Nanobody variants against a plant E2 ubiquitin-conjugating enzyme

The starting design is a nanobody that sits across helices and loops of an E2 ubiquitin-conjugating enzyme from a flowering plant. Every structure here is predicted, and every binding outcome is inferred from those structures rather than measured.

Target sequence: MASQASLLLQKQLKDLCKNPVEGFSAGLVDENNIFEWNVTIIGPPDTLYEGGCFHAVMSFPPDYPNSPPTVKFTSSIWHPNVHPNGFVCISILHPPGDDPNGYELASERWMPVHTVESIVLSIISMLSSPNDESPANVEAAKEWRENREEFKRKVSGCVRKSQEM

Starting nanobody: EVQLVESGGGLVQPGGSLTLSCAASGSTSGALALAWYRQAPGKKRELVAGINTGGRTYYMDSVKGRFTISRDNAKNSVYLQMNSLRAEDTAVYYCTAAVVDRAKGIVLYYWGQGTLVTVSS

Folding the sequences together gives this model.
Amino acid sequence: MASQASLLLQKQLKDLCKNPVEGFSAGLVDENNIFEWNVTIIGPPDTLYEGGCFHAVMSFPPDYPNSPPTVKFTSSIWHPNVHPNGFVCISILHPPGDDPNGYELASERWMPVHTVESIVLSIISMLSSPNDESPANVEAAKEWRENREEFKRKVSGCVRKSQEM
Amino acid sequence: EVQLVESGGGLVQPGGSLTLSCAASGSTSGALALAWYRQAPGKKRELVAGINTGGRTYYMDSVKGRFTISRDNAKNSVYLQMNSLRAEDTAVYYCTAAVVDRAKGIVLYYWGQGTLVTVSS
């Protein structure tokens, strides 16, 4: 018997194959494992990431959509909301409920309404508008606030690397 | 800011049908998804159905085949057609929207006040 999570993810993959979304593509890491996805995000026009071809892995929990997936960039990317180890750290990808550290409202965290498409579109929006108030990469957040030229130079390097792979 | 107002709830017999409506006002540019949740007395709020910006729909197992979510972009409204209603569908139904706040780079969730659906003989 296929789980609810598996059935939802199979439908989402089928829908994306039928009606692709501009700006990203999605597939499976292994065709026999619906819970592990490869996602390629094209850096949006009119952003510092323009023209980049960034790869990420989305890993879904067995109780999806009750719990969020993780998203980890496998391409190098310099951004306040992407941890140096590659994990995307935005509020919608944090488990539901109150943040024990008080940084995020429960009303801002994961809700089961999200799909692969909505998550990736949120990440694309993150690339345009860094949230430097609760960063996953403190050094990138500091550069974004205080040394925008150095930030731009590092992002430009990431874009070039992404195009070579 | 987005405001959501639900309507269409009421008393209905088992096996009956209702259509819930949700009218959205305010800035909906940046909406990622619209959805219906429900909360029965003494239970946690649960997702029922969702529709994303591309028009793709999804349903929880308990309502598949019985409920249909749809939207009308011209009227800025989302609907839930509920057929073959059962007593366990009794709940307050809430409309919600997940919207990107581009100024802050975060997603905000908006909720309506809810509409009561009672399925009883």
């Amino acid at each position: 018997m296929a789980s609810q999570a598996s059935l939802l993810l199979q439908k989402q993959l089928k829908d994306l194959c039928k009606n692709p979304v501009e700006g990203f593509s999605a597939g499976l890491v292994d065709e026999n494992n619906i819970f592990e996805w490869n996602v390629t995000i094209i850096g949006p026009p009119d952003t510092l990431y323009e023209g980049g071809c960034f790869h990420a892995v989305m890993s879904f929990p067995p109780d999806y959509p009750n719990s969020p997936p993780t998203v980890k960039f496998t391409s190098s990317i310099w951004h306040p909301n992407v941890h140096p180890n590659g994990f995307v750290c935005i509020s919608i990808l944090h488990p539901p409920g109150d943040d024990p550290n008080g940084y995020e409202l429960a009303s801002e965290r994961w809700m089961p309404v999200h799909t692969v498409e909505s998550i990736v579109l949120s990440i694309i929006s993150m690339l345009s508008s860094p949230n430097d108030e609760s960063p996953a990469n403190v050094e990138a957040a500091k550069e974004w606030r205080e040394n925008r030229e150095e930030f731009k130079r590092k992002v430009s390097g990431c874009v070039r690397k992404s195009q070579e792979m | 800011e987005v405001q959501l107002v639900e309507s269409g709830g009421g008393l209905v017999q088992p096996g009956g049908s209702l259509t819930l409506s949700c009218a959205a006002s305010g800035s909906t540019s940046g909406a990622l998804a619209l959805a219906w949740y429900r909360q029965a007395p003494g239970k946690k709020r649960e997702l029922v159905a969702g529709i994303n910006t591309g028009g793709r729909t999804y349903y929880m197992d308990s309502v598949k085949g019985r409920f249909t979510i749809s939207r009308d972009n011209a009227k800025n409204s989302v609907y839930l057609q509920m057929n073959s209603l059962r007593a366990e569908d009794t709940a307050v139904y809430y409309c919600t929207a997940a919207v990107v706040d581009r100024a802050k780079g975060i997603v905000l969730y908006y909720w309506g006040q809810g509409t009561l659906v009672t399925v009883s003989s």

Numbering runs sequentially along each chain, with no antibody scheme. The binder's A35, Y37, L47, Y58, Y109 and W111 gather around the target loop from S107 to T115, while its L32, R56 and V107 reach nearby helices. Substitutions are always in the binder, and each variant is built on and compared with the reference, the best design so far.

What is the likely effect of A35V/Y109R? A35 in CDR1 rests on target V113. Y109 in CDR3 lies against target S107, E108, M111 and H114, and hydrogen-bonds to the target's H114 and R109 backbone. Binding likely falls. No reliable pose emerges, so new contacts cannot explain the loss.

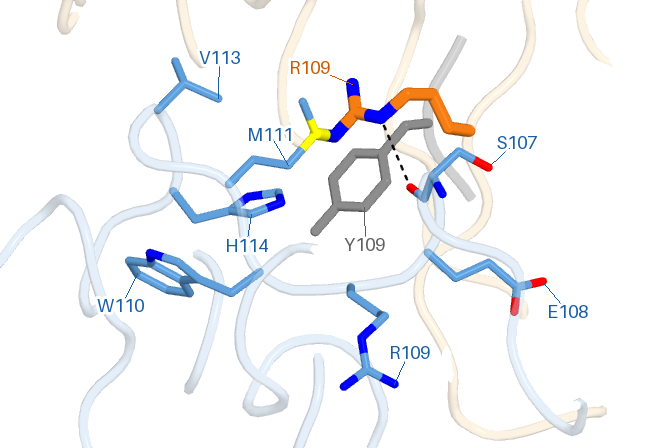
Y109R beside target S107 to M111, V113 and H114, with the old side chain gray, the new one orange and target residues blue. Dashes in these pictures mark polar contacts in a single prediction; some don't hold up in repeat predictions, and the text doesn't count them.

Does T57W/Y109R show enhanced affinity? Here the same tyrosine substitution joins one at T57 in CDR2, whose backbone hydrogen-bonds to target K11. No, predicted affinity is diminished, and the binder's placement is uncertain. The shared Y109R is a plausible cause, though it is not isolated.

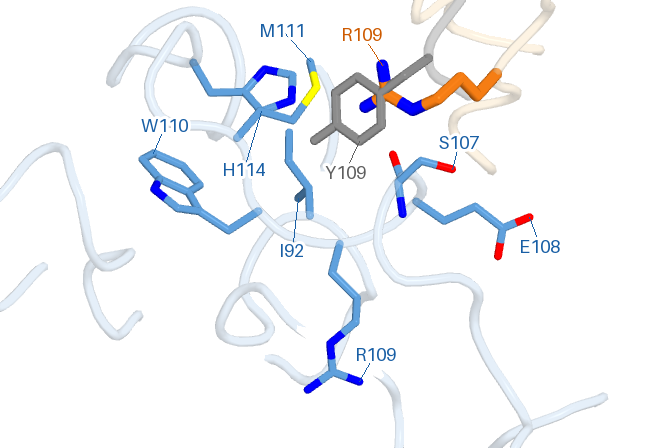
Y109R with target I92, S107 to M111 and H114.

Does A33N/Y109L lose affinity? A33 in CDR1 grazes target V113, in the loop that Y109 holds. Yes, affinity is predicted to drop, with no dependable pose. Leucine is hydrophobic but cannot supply tyrosine's side-chain hydrogen bonds, which may matter here.

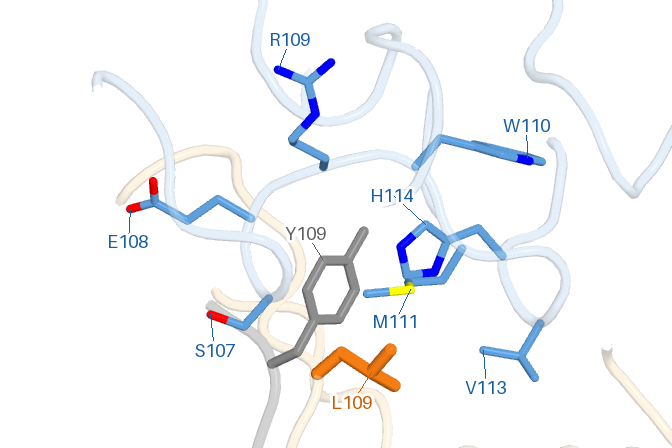
Y109L with target S107 to M111, V113 and H114.

Is V107D/Y109I an improvement? It replaces the tyrosine along with V107 in CDR3, which leans on target I92. No, it is a predicted step backward. The pose is unresolved, but a charge beside isoleucine and a missing aromatic ring could both be costly.

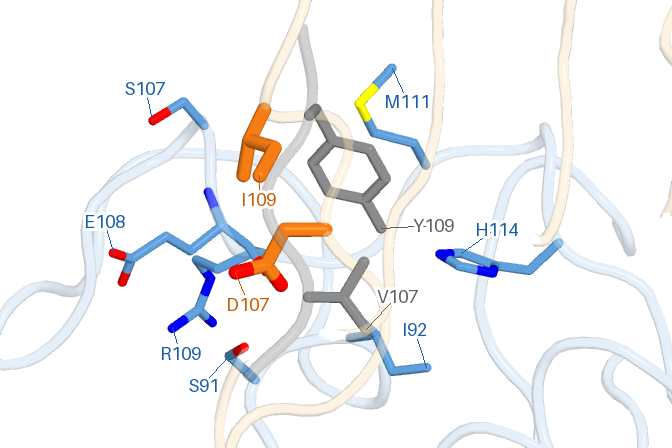
V107D/Y109I laid onto the reference pose, near target I92, E108, M111 and H114.

Is G105D/Y109T predicted to bind more strongly? G105 in CDR3 only brushes target S129, whereas Y109 has broad loop contacts. No, it appears to bind more weakly and cannot be placed confidently. Threonine has a hydroxyl but probably lacks tyrosine's reach.

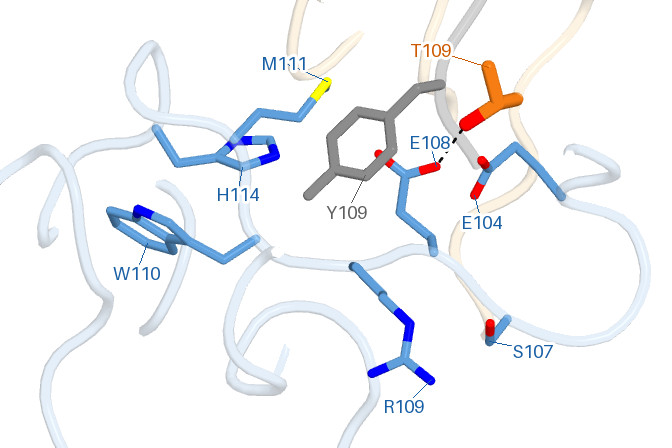
Y109T with target E104, S107 to M111 and H114.

What is the likely effect of R102D/K104Q? In CDR3, the R102 backbone hydrogen-bonds to target S129, and K104 skims target S129 and N131. There is likely no real change. D102 keeps the backbone bond and adds a hydrogen bond to target S125, while the Q104 backbone bonds to target N131. These bonds may merely replace ones to water, and the starting design remains the reference.

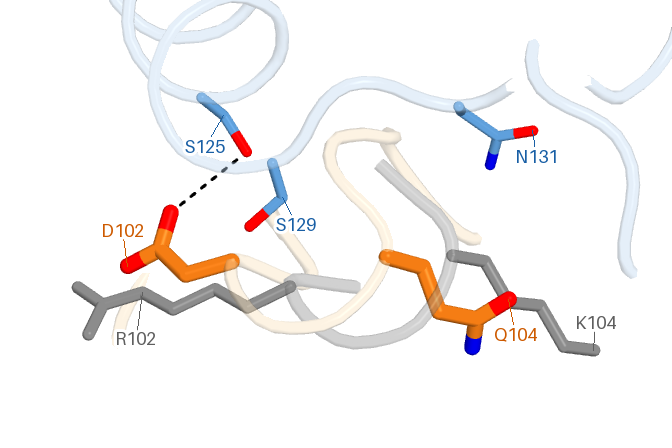
R102D/K104Q with target S125, S129 and N131.

Does R56D/L108V show enhanced affinity? R56 in CDR2 lies against target D15 and N19, bonds to the N19 backbone and forms a salt bridge with target E117. L108 in CDR3 grazes target E108. Yes, predicted affinity is greatly enhanced. The pose shifts, and D56 forms a salt bridge with target K11, despite the like charge of nearby D15. V108 still makes little contact, which suggests the new charge pair and seating matter most, though neither substitution is tested alone. This variant becomes the reference.

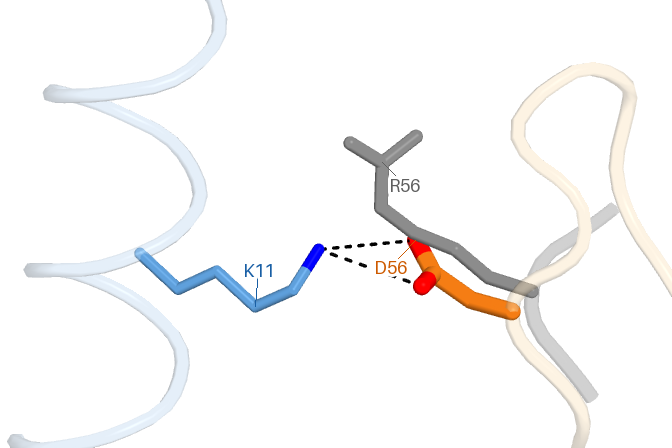
R56D with target K11, the old binder laid onto the new pose.

Does L32V/K104P lose affinity? L32 in CDR1 now nestles against target H114, S118 and L121, while K104 skims target S129 and N131. Yes, the predicted loss is large. V32 reaches only S118, and P104 stays peripheral. Binder Y37 and V100 gain contacts with target M111 and L121, respectively, but shorter reach at 32 or a proline-constrained CDR3 may outweigh them.

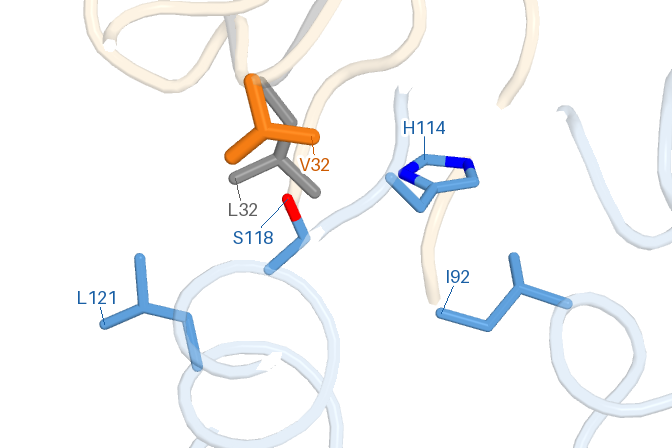
L32V with target I92, H114, S118 and L121.

Is G50E/V100I an improvement? G50 in CDR2 lightly touches target V113, as V100 in CDR3 does target L121 and S125. No, it is a large step backward in the prediction, with no trustworthy pose. These positions may have little room for larger side chains.

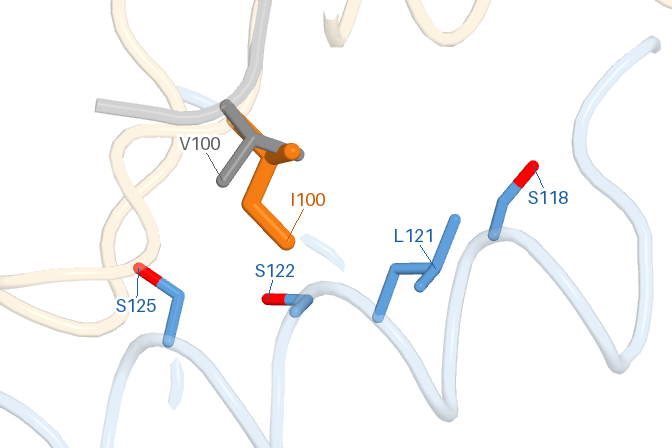
V100I laid onto the reference pose, near target S118, L121, S122 and S125.

Is L32F/Y109R predicted to bind more strongly? L32 meets target H114, S118 and L121, while Y109 meets target S107, E108 and M111 and retains its hydrogen bonds. No, it appears to bind far more weakly. F32 touches only S118, and the new arginine keeps S107 and M111 without the hydrogen bonds. Binder D101 also loses its backbone bond to target S125. Bulk alone seems a poor substitute for fit.

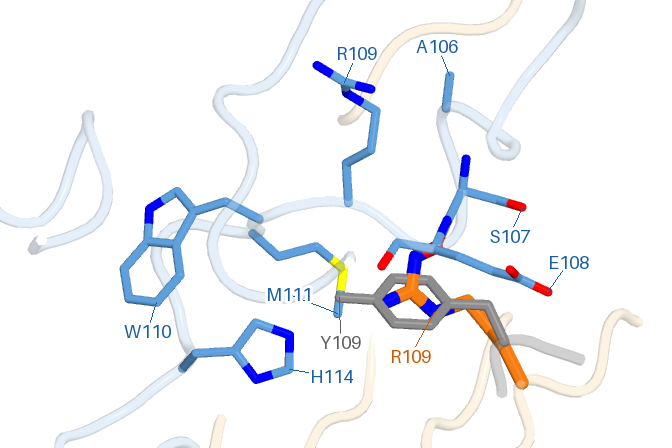
Y109R with target A106 to M111 and H114.

What is the likely effect of Y58G/I106V? Y58 in CDR2 rests on target P112, and I106 in CDR3 brushes target S125 and N131. A large loss in binding is likely. G58 only grazes target V113, against which binder N52 no longer packs, while V106 settles on N131. Aromatic rings sit well on proline, so removing this one plausibly contributes.

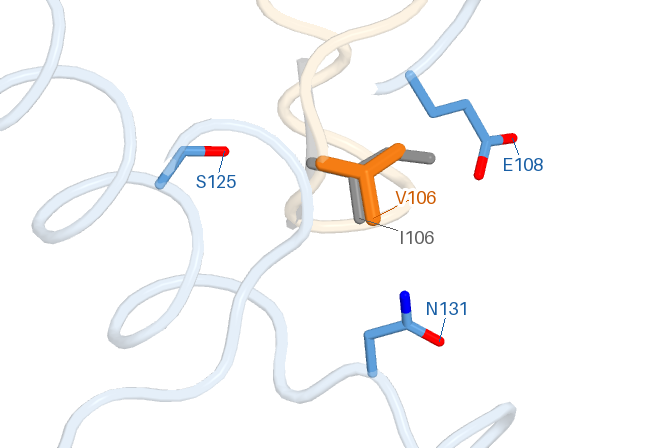
I106V with target E108, S125 and N131.

Does Y58F/G105Y show enhanced affinity? Y58 contacts target P112, and G105 lies at the edge of target S125, M126 and S129. No, predicted affinity is sharply diminished, and no pose is convincing. Crowding at 105 or the missing hydroxyl at 58 could be responsible.

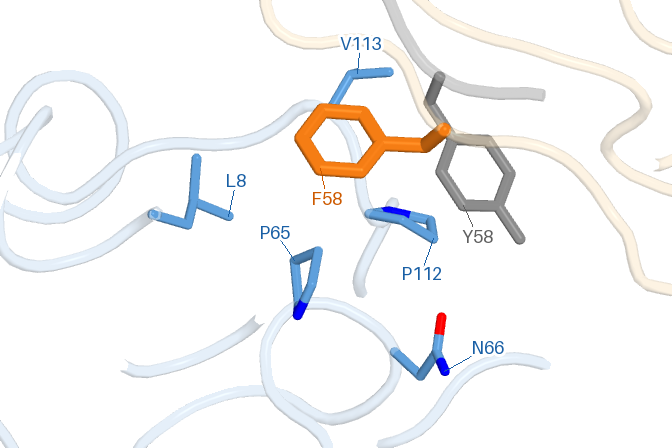
Y58F with target L8, P65, N66, P112 and V113.

Does G105S/V107N lose affinity? G105 skims that same patch, and V107 sits against target S122. Yes, modelled affinity falls steeply. S105 hydrogen-bonds to the target's S129 backbone, while N107 bonds to target S122 and touches I92. Binder A33 and Y37 gain packing, but L32 loses target H114 and L121, and D101 loses its bond to target S125. The new polar contacts seem to come at the expense of the wider fit.

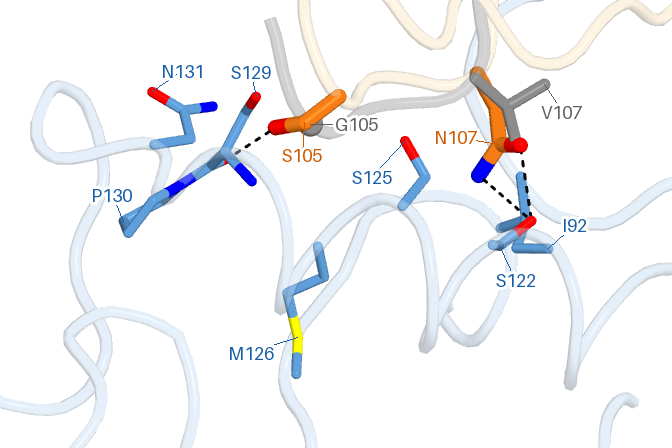
G105S/V107N near target I92, S122, S125 and S129.

Is V99S/Y109L an improvement? V99 in CDR3 has no stable target contact, while Y109 grips the target loop around M111. No, it is a major predicted setback, and the placement is unreliable. Losing tyrosine may again hurt, though V99 could also support the shape of CDR3.

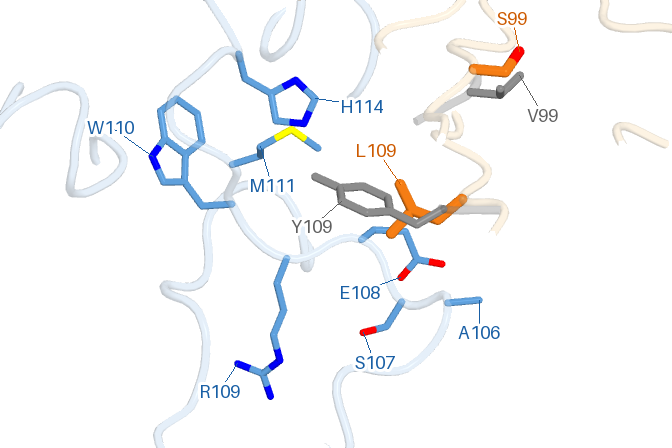
V99S/Y109L laid onto the reference pose, near target A106 to M111 and H114.

Is L34M/I106K predicted to bind more strongly? L34 in CDR1 makes no consistent target contact, and I106 brushes target S125 and N131. Yes, it appears to bind more strongly. K106 forms a salt bridge with target E108 and a backbone hydrogen bond to S125, while M34 stays off the interface. Binder Y109 gains a backbone bond to target E108 and trades packing on target S107 for R109, and binder L32 loses target H114 and L121. The charge pair is the likeliest explanation, although M34 could help indirectly. Both substitutions join the reference.

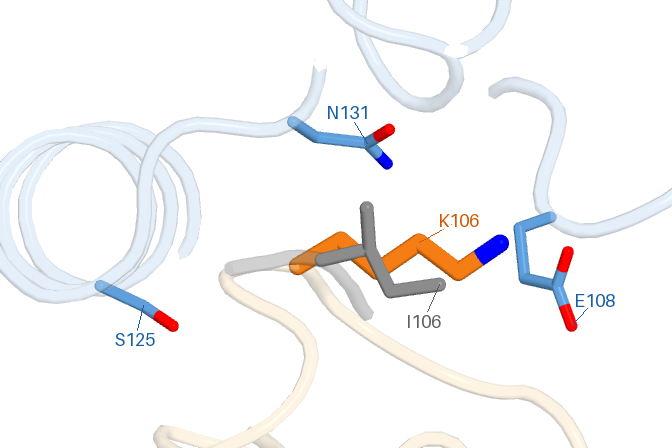
I106K with target E108, S125 and N131.

What is the likely effect of R102Q/G105E? R102 now lies on target S125 and hydrogen-bonds to S128 and, through its backbone, S129. G105 skims target S122, S125, M126 and S129. Binding likely suffers a large loss. Q102 has no lasting contact, E105 presses on S125 and M126, and binder V107 and Y109 lose some contacts, though Y109 regains target S107. Since an earlier reference tolerates R102D/K104Q, a side chain at 105 displacing CDR3 is a reasonable but unproven explanation.

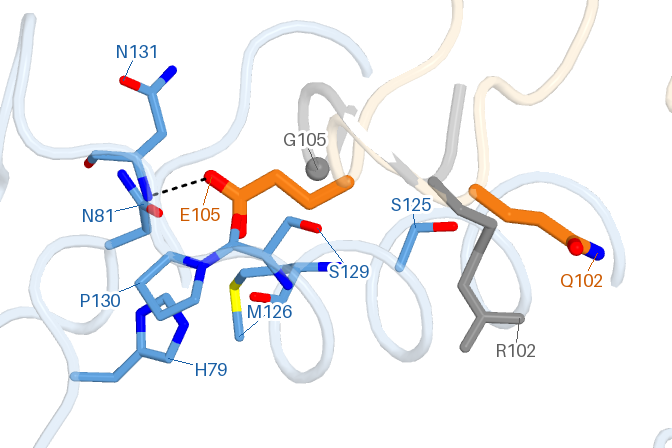
R102Q/G105E near target S125, M126, S129 and N131.

Does V100T/V107P show enhanced affinity? V100 grazes target L121 and S125, and V107 rests against target I92 and S122. No, computed affinity is much diminished. The pose shifts, T100 has no steady contact, and P107 meets target I92 and H114. Contacts form elsewhere, but binder L32 loses target S118, and binder N52 and R102 lose hydrogen bonds. Proline may be reshaping CDR3.

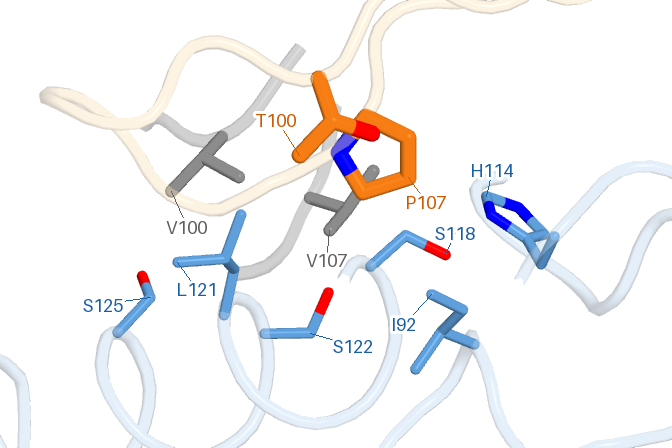
V100T/V107P near target I92, H114, L121 and S122.

Does A103S/Y109L lose affinity? A103 in CDR3 hardly reaches target S129, while Y109 engages target E108, R109, M111 and H114. Yes, a large loss is predicted, with no credible pose. This fits the other tyrosine replacements, although each comes with a second substitution.

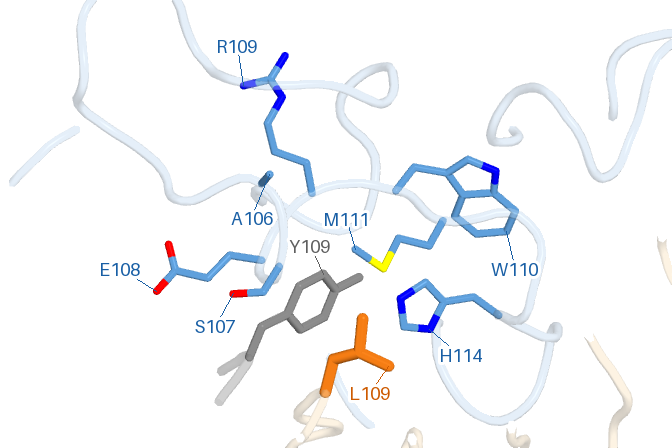
Y109L with target A106 to M111 and H114.

The best design overall is L34M/R56D/I106K/L108V, which has a confidently modelled interface and is predicted to bind far better than the start.

Its sequence: EVQLVESGGGLVQPGGSLTLSCAASGSTSGALAMAWYRQAPGKKRELVAGINTGGDTYYMDSVKGRFTISRDNAKNSVYLQMNSLRAEDTAVYYCTAAVVDRAKGKVVYYWGQGTLVTVSS

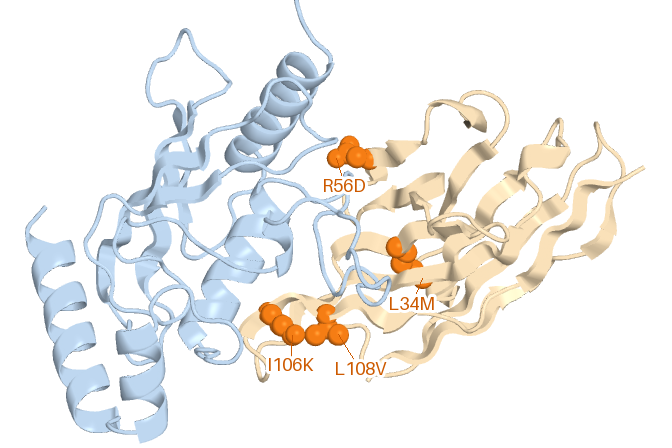
The whole final complex, with the target pale blue, the binder pale orange and the side chains of L34M/R56D/I106K/L108V as orange spheres.

The predictions favor a binder that wraps the target loop from E108 to H114. Tyrosine at binder position 109 offers both a packing surface and hydrogen bonds there. Around it, the binder's aromatic Y58 and aliphatic L47 cover target P112, small A33 and A35 fit against target V113 and M111, and N52 bonds to the V113 backbone. On the helices, the predictions favor medium-sized hydrophobic side chains, with binder L32 on target S118 and V107 on target I92 and S122.

They also favor complementary charges, with aspartate at binder position 56 facing target K11 and lysine at 106 facing target E108, though each arrives with a partner substitution. Backbone bonds from binder D101, R102 and K106 hold CDR3 against target S125 and S129.

As far as paired substitutions can show, the predictions argue against replacing the binder's Y109, Y58, L32, V100 or V107, adding a side chain at G105, or putting proline at 104 or 107. They favor keeping the overall fit over adding hydrogen bonds that disturb it.